# A Minibinder on the Surface of a Response Regulatory Domain

The surface covered by this binder consists of one face of a helix, two neighboring loops and the start of another helix. It belongs to a response regulatory domain-containing protein from Enterobacteriaceae. The binder is a 71-residue minibinder with four helices.

Target sequence: MINVLVVDDDAMVAELNSSFIGQVPGFHCVGTAATPQQAREFLFNSETPIYLVLLDIYMQQENGLDLLPELRQAQSSVEVIIISSAADAENIKTSLHYGVVDYLIKPFQFPRFEEALTGWRQKKSLMDNQHYYQ

Starting binder sequence: MSEEEEREVGKRLMKEMIKRQPAYREIFKEQFGEDIDSEESYKEFAKEMKKLAGEGSLERFLKLLKRLESQ

Predicted complex (target, then binder):
């Protein structure tokens, strides 16, 4: 079971994402965080392992991208999928710099949302079973 | 929940999503056609939401919508 944290200050979007995650086999939403500080509590101060974060960049007057360097400084193996509004070329560049898994334009693009989760699972499975295929 | 009730939840949810993020209007047009303010579009949206978020999801989303409207 792949534990996912949703980070989004929009309660509606967070609920939708949690519901969508619950319908993808093998994934589980362990919580939602409306602020970067709440996300830090899940990521650094909780015993529940988190493998994947769905991260909204713009949370009111805070930039969710600040979590990326914190994760790397902590040497965390947590993977990140960025969710953003359109026309965020500078944030795409930053996301690539920190090696995020995928970048989505808000999660209600149904085919892309499921593709992002299954693509991550498929890539992770290939890495774990690399000797079976090579 | 009746089919008419589901359509009404679909309408309210779609409108609230567009209100919160206008970019959703174009996303919905790509998926449901240019006339997204139609009863057919609301019905199809509700059906897709149930498919993606599971049985009983529209009841949860209705409760969420009511809570957000009271804030």

All structures and binding outcomes described here are predictions from computer models of the complex, not measurements.

The target's helical face presents the nonpolar side chains of Met12, Leu16 and Phe20 alongside the polar Glu15, Ser19 and Gln23. Asp10 sits in the loop just before this helix, and the stretch from Lys106 to Phe110 lies to one side. Each round applies one or more mutations to the binder and compares the variant with the parent, meaning the best design so far.

## The region around target Asp10 and Met12

Round 1 combines Arg20 to Tyr, Gln31 to His and Leu64 to Gln. The predicted verdict is a loss in binding. In the parent, Arg20 on helix 1 forms a salt bridge with target Asp10 and lies against Met12. Gln31 on helix 2 grazes target Phe110, and Leu64 on helix 4 rests on target Met12 and Glu15. The variant cannot be placed reliably on the target, so its contacts are unknown. Removing a charge pair and making a packing residue polar could both be costly, but the three mutations cannot be judged separately.

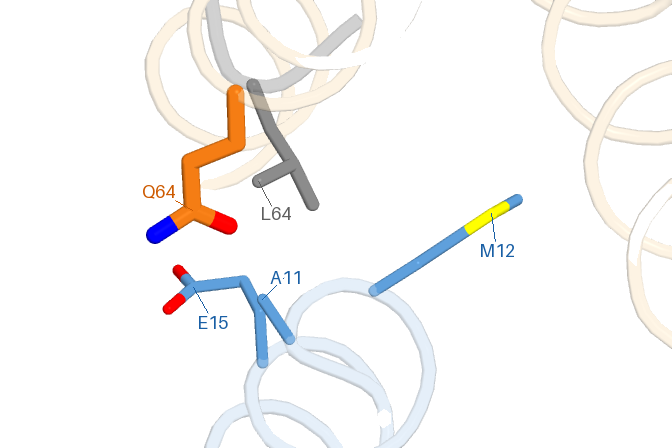
Leu64 to Gln near target Ala11, Met12 and Glu15, with the variant overlaid on the parent's pose, the old side chain in gray, the new one in orange and target residues in blue. Dashes in these pictures mark polar contacts in a single prediction; only those that persist from model to model count as bonds in the text.

Round 2 makes Arg20 to Ile alone, and the predicted call is worse. Again no dependable binding arrangement emerges. Arginine can lay its hydrocarbon stem against target Met12 while its charged tip reaches Asp10. Isoleucine is nonpolar but short and uncharged, so the loss suggests that this position needs reach, positive charge or both.

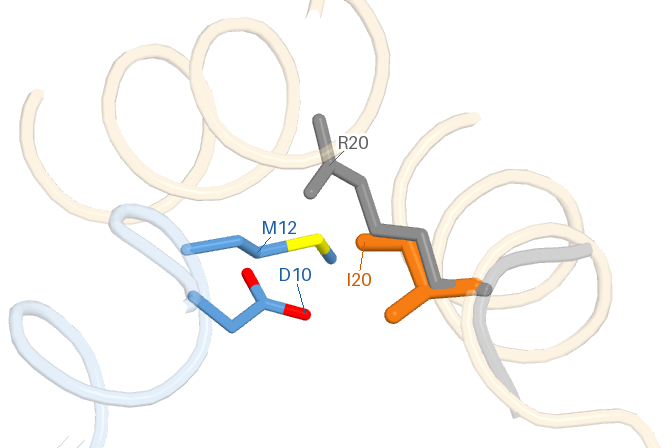
Arg20 to Ile, overlaid on the parent's pose, with target Asp10 and Met12.

## Helix 3 and the turn into helix 4

In round 3, the predicted effect of Ser57 to Val on binding is about neutral. This helix 4 serine has no consistent contact with the target, and valine only brushes target Ser19. Elsewhere, binder Arg20 adds packing against Asp10 and binder Phe61 reaches Met12, while binder Met17 loses its contact with Met12. These shifts may offset one another, and the parent is retained.

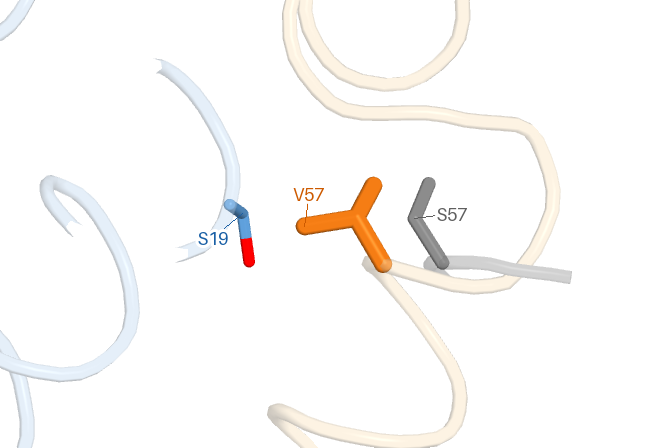
Ser57 to Val beside target Ser19.

Round 4 tests Gly54 to Ser, which is predicted to weaken binding. Gly54 lies in the loop between helices 3 and 4 and makes only a glancing contact with target Gln23. The variant's position on the target is uncertain. Such a light contact explains little, but glycine permits backbone angles that other residues resist, and the turn may depend on them.

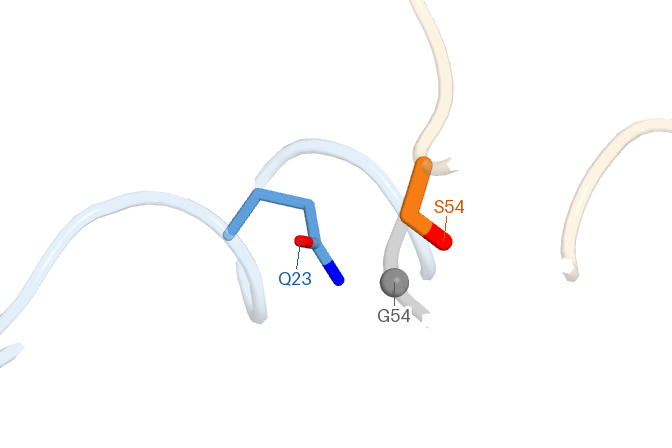
Gly54 to Ser beside target Gln23.

In round 5, Ala53 to Gly gives a looser modeled hold on the target. Ala53, at the end of helix 3, sets its methyl group against the ring of target Phe20. Without it, the model finds no convincing fit. Glycine both removes that nonpolar surface and makes a helix less stable, and either effect could account for the result.

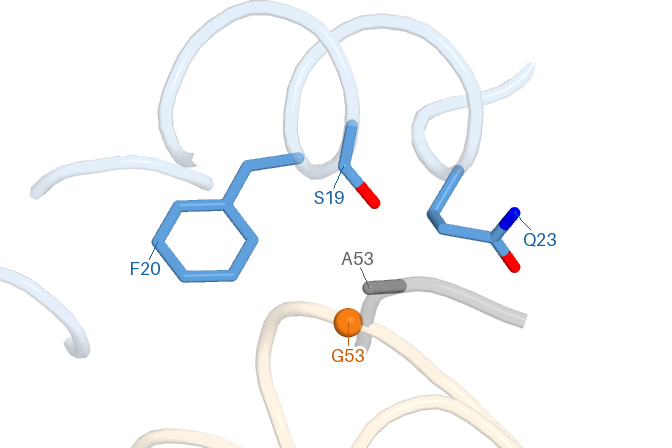
Ala53 to Gly with target Ser19, Phe20 and Gln23.

Round 6 introduces Phe45 to Thr, which produces looser predicted binding. This helix 3 phenylalanine has no persistent contact with the target, yet the variant lacks a well-defined bound position. Interface contacts do not explain the loss. The large ring may support the binder's own core in a way that a small, polar threonine cannot.

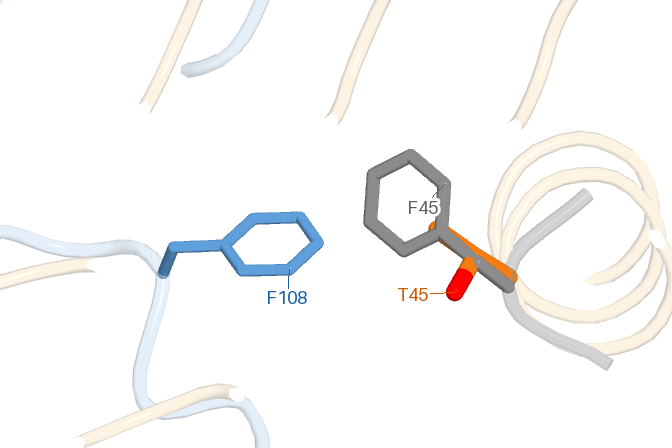
Phe45 to Thr, overlaid on the parent's pose, with target Phe108.

## The target's helical face and its flank

Round 7 combines Arg20 to Lys, Ile27 to Leu and Arg60 to Phe, and the computed verdict is a loss. In the parent, Arg20 pairs with target Asp10, and Ile27 on helix 2 rests on target Gln109. Arg60 on helix 4 forms a salt bridge with target Glu15 and a hydrogen bond with Ser19. No trustworthy complex is obtained for the variant. Phenylalanine can make neither of Arg60's polar bonds, which makes it a plausible cause, although the two conservative mutations may also contribute.

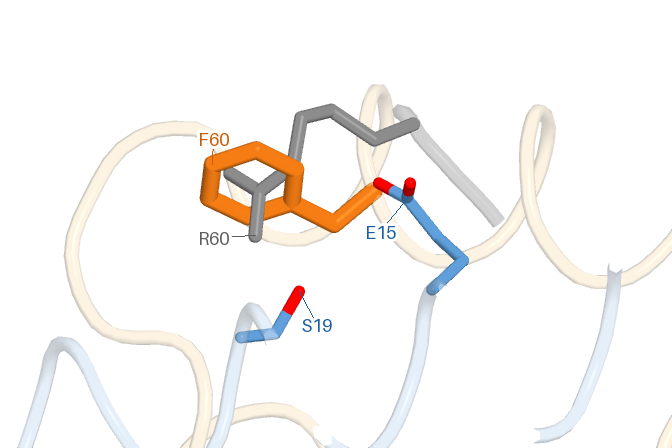
Arg60 to Phe, overlaid on the parent's pose, with target Glu15 and Ser19.

For Glu16 to Ile in round 8, the predicted call is worse. Glu16 on helix 1 lies against target Met12, and the variant's placement is unresolved. Isoleucine might seem a natural partner for methionine, but it branches close to the backbone. Glutamate's flexible, unbranched stem may fit this site better, and it also tends to favor a helix.

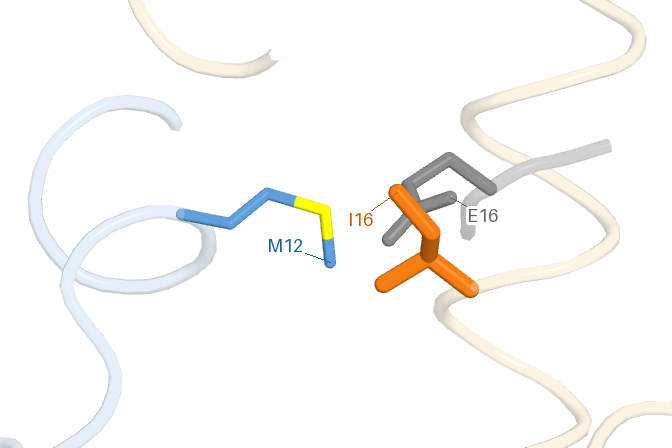
Glu16 to Ile beside target Met12.

Round 9 combines Met17 to Phe, Ile27 to Met and Leu52 to Asn. The predicted effect on binding is a large improvement. On helix 1, Phe17 covers target Met12 and Leu16 as methionine did, now with a broad, rigid ring. On helix 2, Met27 lies against target Pro107, whereas isoleucine met Gln109. On helix 3, Asn52 keeps leucine's contact with target Phe110 but gives up Phe20.

The rest of the interface adjusts as well. Binder Met49 shifts from target Phe20 to Leu16, binder Phe61 gains Met12, and binder Leu68 gains Ala11. Better nonpolar packing around Met12 and Leu16 is a reasonable interpretation, but no single mutation can be credited. All three carry forward into the new parent.

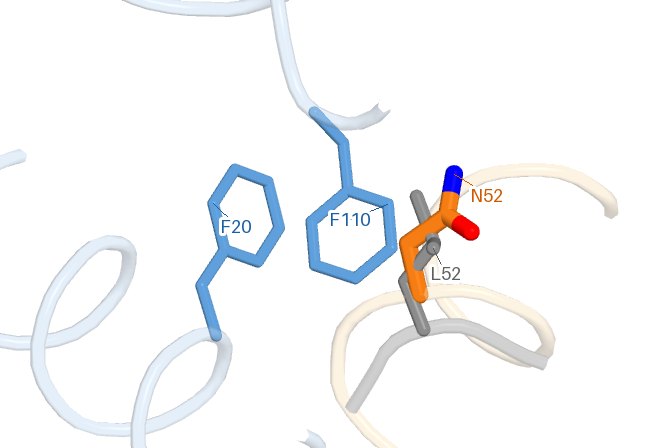
Leu52 to Asn with target Phe20 and Phe110.

Round 10 combines Phe17 to Trp, Phe32 to Pro and Arg60 to Thr, which together are predicted to weaken binding greatly. The variant has no credible docked arrangement. Tryptophan may be too large for the space Phe17 occupies over target Met12 and Leu16. Phe32 has no stable target contact, but proline could disrupt helix 2. Threonine lacks the charge and length with which Arg60 engages target Glu15 and Ser19. Any of these could be responsible.

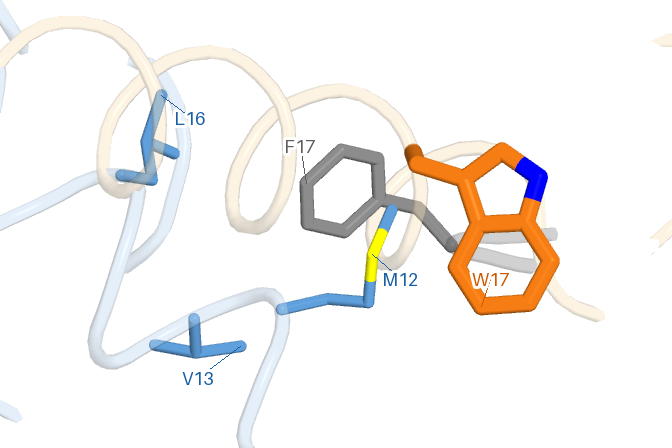
Phe17 to Trp, overlaid on the parent's pose, with target Met12, Val13 and Leu16.

In round 11, Phe32 to Lys alone leaves the modeled hold on the target far looser. The complex is again poorly defined, and there is no lost target contact to explain why. As with Phe45, the ring may help organize the binder itself, a role that neither a charged lysine nor the earlier proline would be expected to fill.

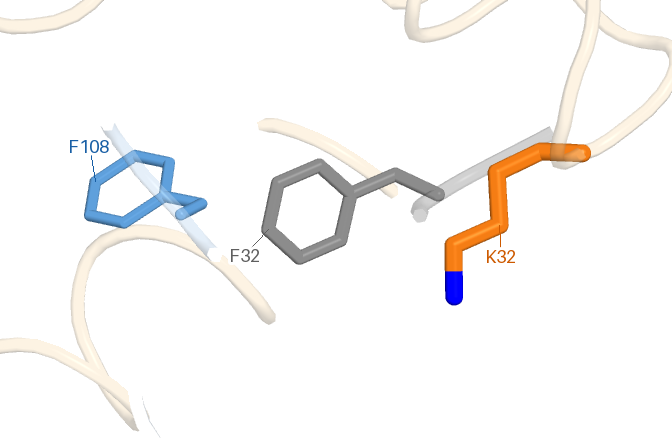
Phe32 to Lys, overlaid on the parent's pose, with target Phe108.

## The binder's loops and adjoining helices

Round 12 makes Gly54 to Thr, which produces much looser predicted binding. The parent's glycine just grazes target Gln23, and the variant cannot be positioned with any certainty. Serine and threonine have now each fared poorly here, on different parents. This supports the inference that the turn needs glycine's backbone freedom or has little room for a side chain.

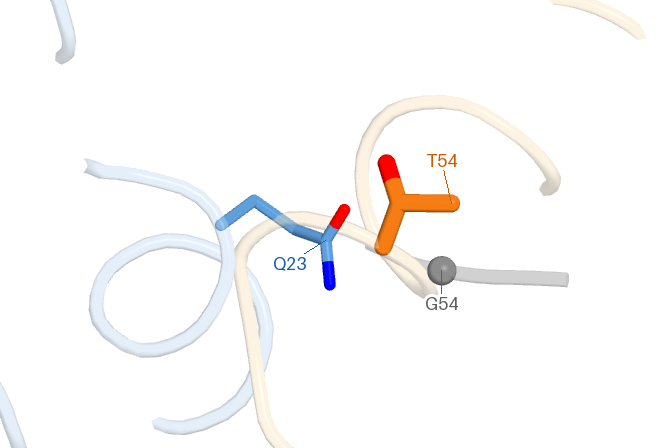
Gly54 to Thr, overlaid on the parent's pose, with target Gln23.

Round 13 returns to Ser57 to Val, and the predicted verdict is a gain. As in round 3, valine makes a faint contact with target Ser19 where serine had no steady one. This time binder Ala53 also settles against Ser19, while binder Leu68 loses Ala11. The direct contact is the same in both rounds, so the benefit probably depends on how the surrounding binder is seated after round 9. Val57 joins the parent.

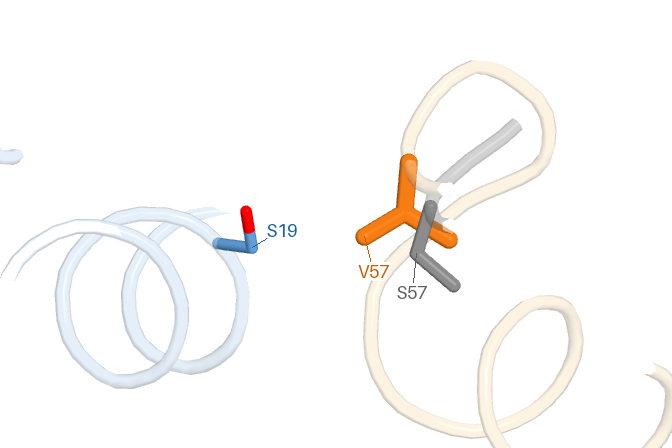
Ser57 to Val next to target Ser19.

For Gln21 to Ile in round 14, the predicted call is better. In the parent, Gln21 sits in the loop after helix 1 and rests against target Lys106, and isoleucine keeps that contact. Lysine has a long hydrocarbon stem beneath its charge, which may suit a nonpolar neighbor better than an amide. Binder Leu13 also picks up a contact with target Met12, and binder Arg20 packs against Asp10, suggesting that helix 1 sits more snugly. Ile21 is carried forward.

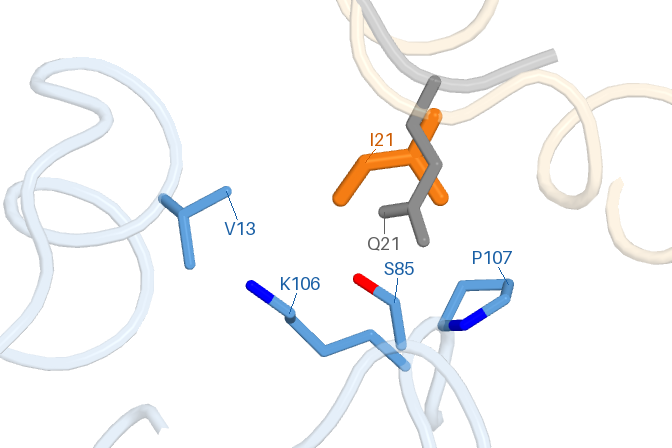
Gln21 to Ile with target Val13, Ser85, Lys106 and Pro107.

Round 15 combines Met27 to Tyr, Ala53 to Tyr and Leu64 to Asn. The computed effect on binding is a large reduction. In the parent, Met27 spans target Pro107, Phe108 and Gln109. Ala53 fits against target Ser19 and Phe20, and Leu64 covers target Ala11, Met12 and Glu15. The model cannot settle on a position for the variant. The two tyrosines may crowd their sites, and asparagine offers less nonpolar surface than leucine, but their individual effects are unknown.

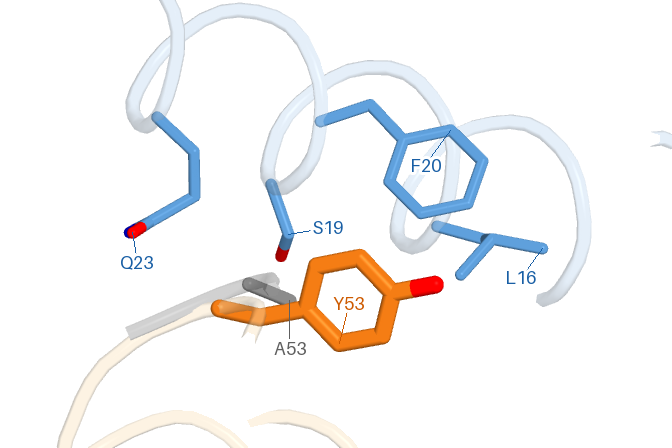
Ala53 to Tyr with target Leu16, Ser19, Phe20 and Gln23.

In round 16, Glu16 to Gly is predicted to weaken binding sharply. Glycine has no side chain to lay against target Met12, and the variant yields no reliable complex. Together with round 8, this suggests that the position favors a side chain that both reaches Met12 and supports helix 1. Whether glutamate's charge matters remains open.

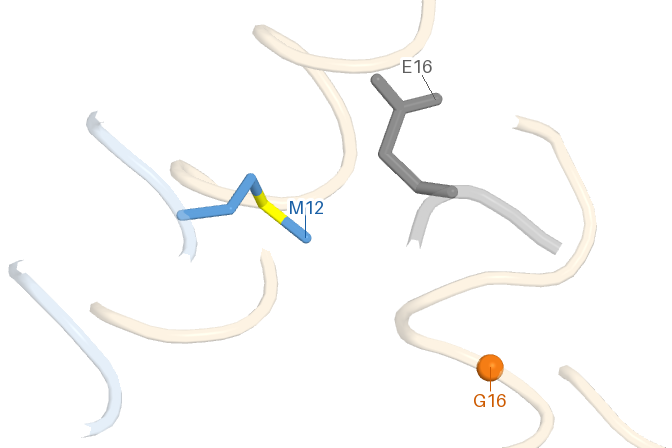
Glu16 to Gly, overlaid on the parent's pose, with target Met12.

## What the target's surface asks of a binder

The best design is the round 14 variant, which carries Met17 to Phe, Gln21 to Ile, Ile27 to Met, Leu52 to Asn and Ser57 to Val. Its interface is modeled with confidence, and it is predicted to bind far better than the starting design.

Final binder sequence: MSEEEEREVGKRLMKEFIKRIPAYREMFKEQFGEDIDSEESYKEFAKEMKKNAGEGVLERFLKLLKRLESQ

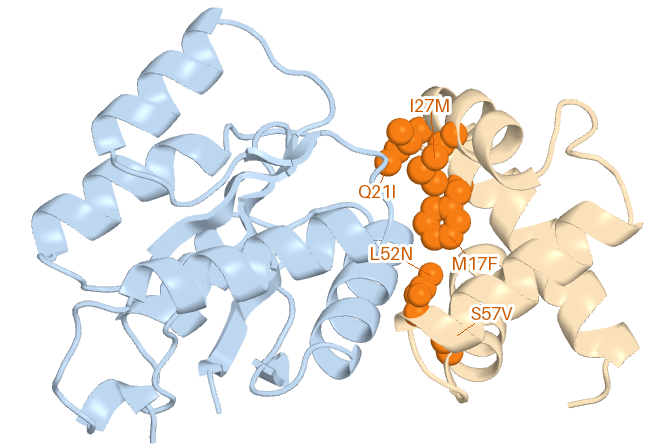
The whole final complex, with the target in pale blue, the binder in pale orange and the side chains that differ from the start as orange spheres.

The predictions favor a largely nonpolar enclosure for target Met12 and Leu16. Binder Phe17 and Phe61 contact both, Met49 covers Leu16, and Leu13, Leu64, Leu65, Leu68 and the stem of Glu16 gather around Met12. Beside this patch, the favored design pairs long, positive side chains with the target's acids: Arg20 with Asp10, and Arg60 with Glu15 and the neighboring Ser19. Of the two arginines, only Arg20 is tested alone.

Along the target's flanking loop, the models favor Ile21 against Lys106 and the flexible Met27 across Pro107 to Gln109. Binder Ala23, Tyr24 and Gln31 add to that contact, and Asn52 meets target Phe110. Near target Ser19 and Phe20, compact residues are favored: alanine at binder position 53, glycine at 54 and, in the later background, valine at 57.

The predictions argue against giving up either salt bridge, adding a side chain at Gly54, trimming Ala53 to glycine, or replacing Glu16 with isoleucine or glycine. Polar residues at position 64 and bulkier rings at 17, 27 and 53 are also suspect, though they appear only in combinations. The models also favor keeping binder Phe32 and Phe45, which make no steady contact with the target but may hold the contacting helices in place.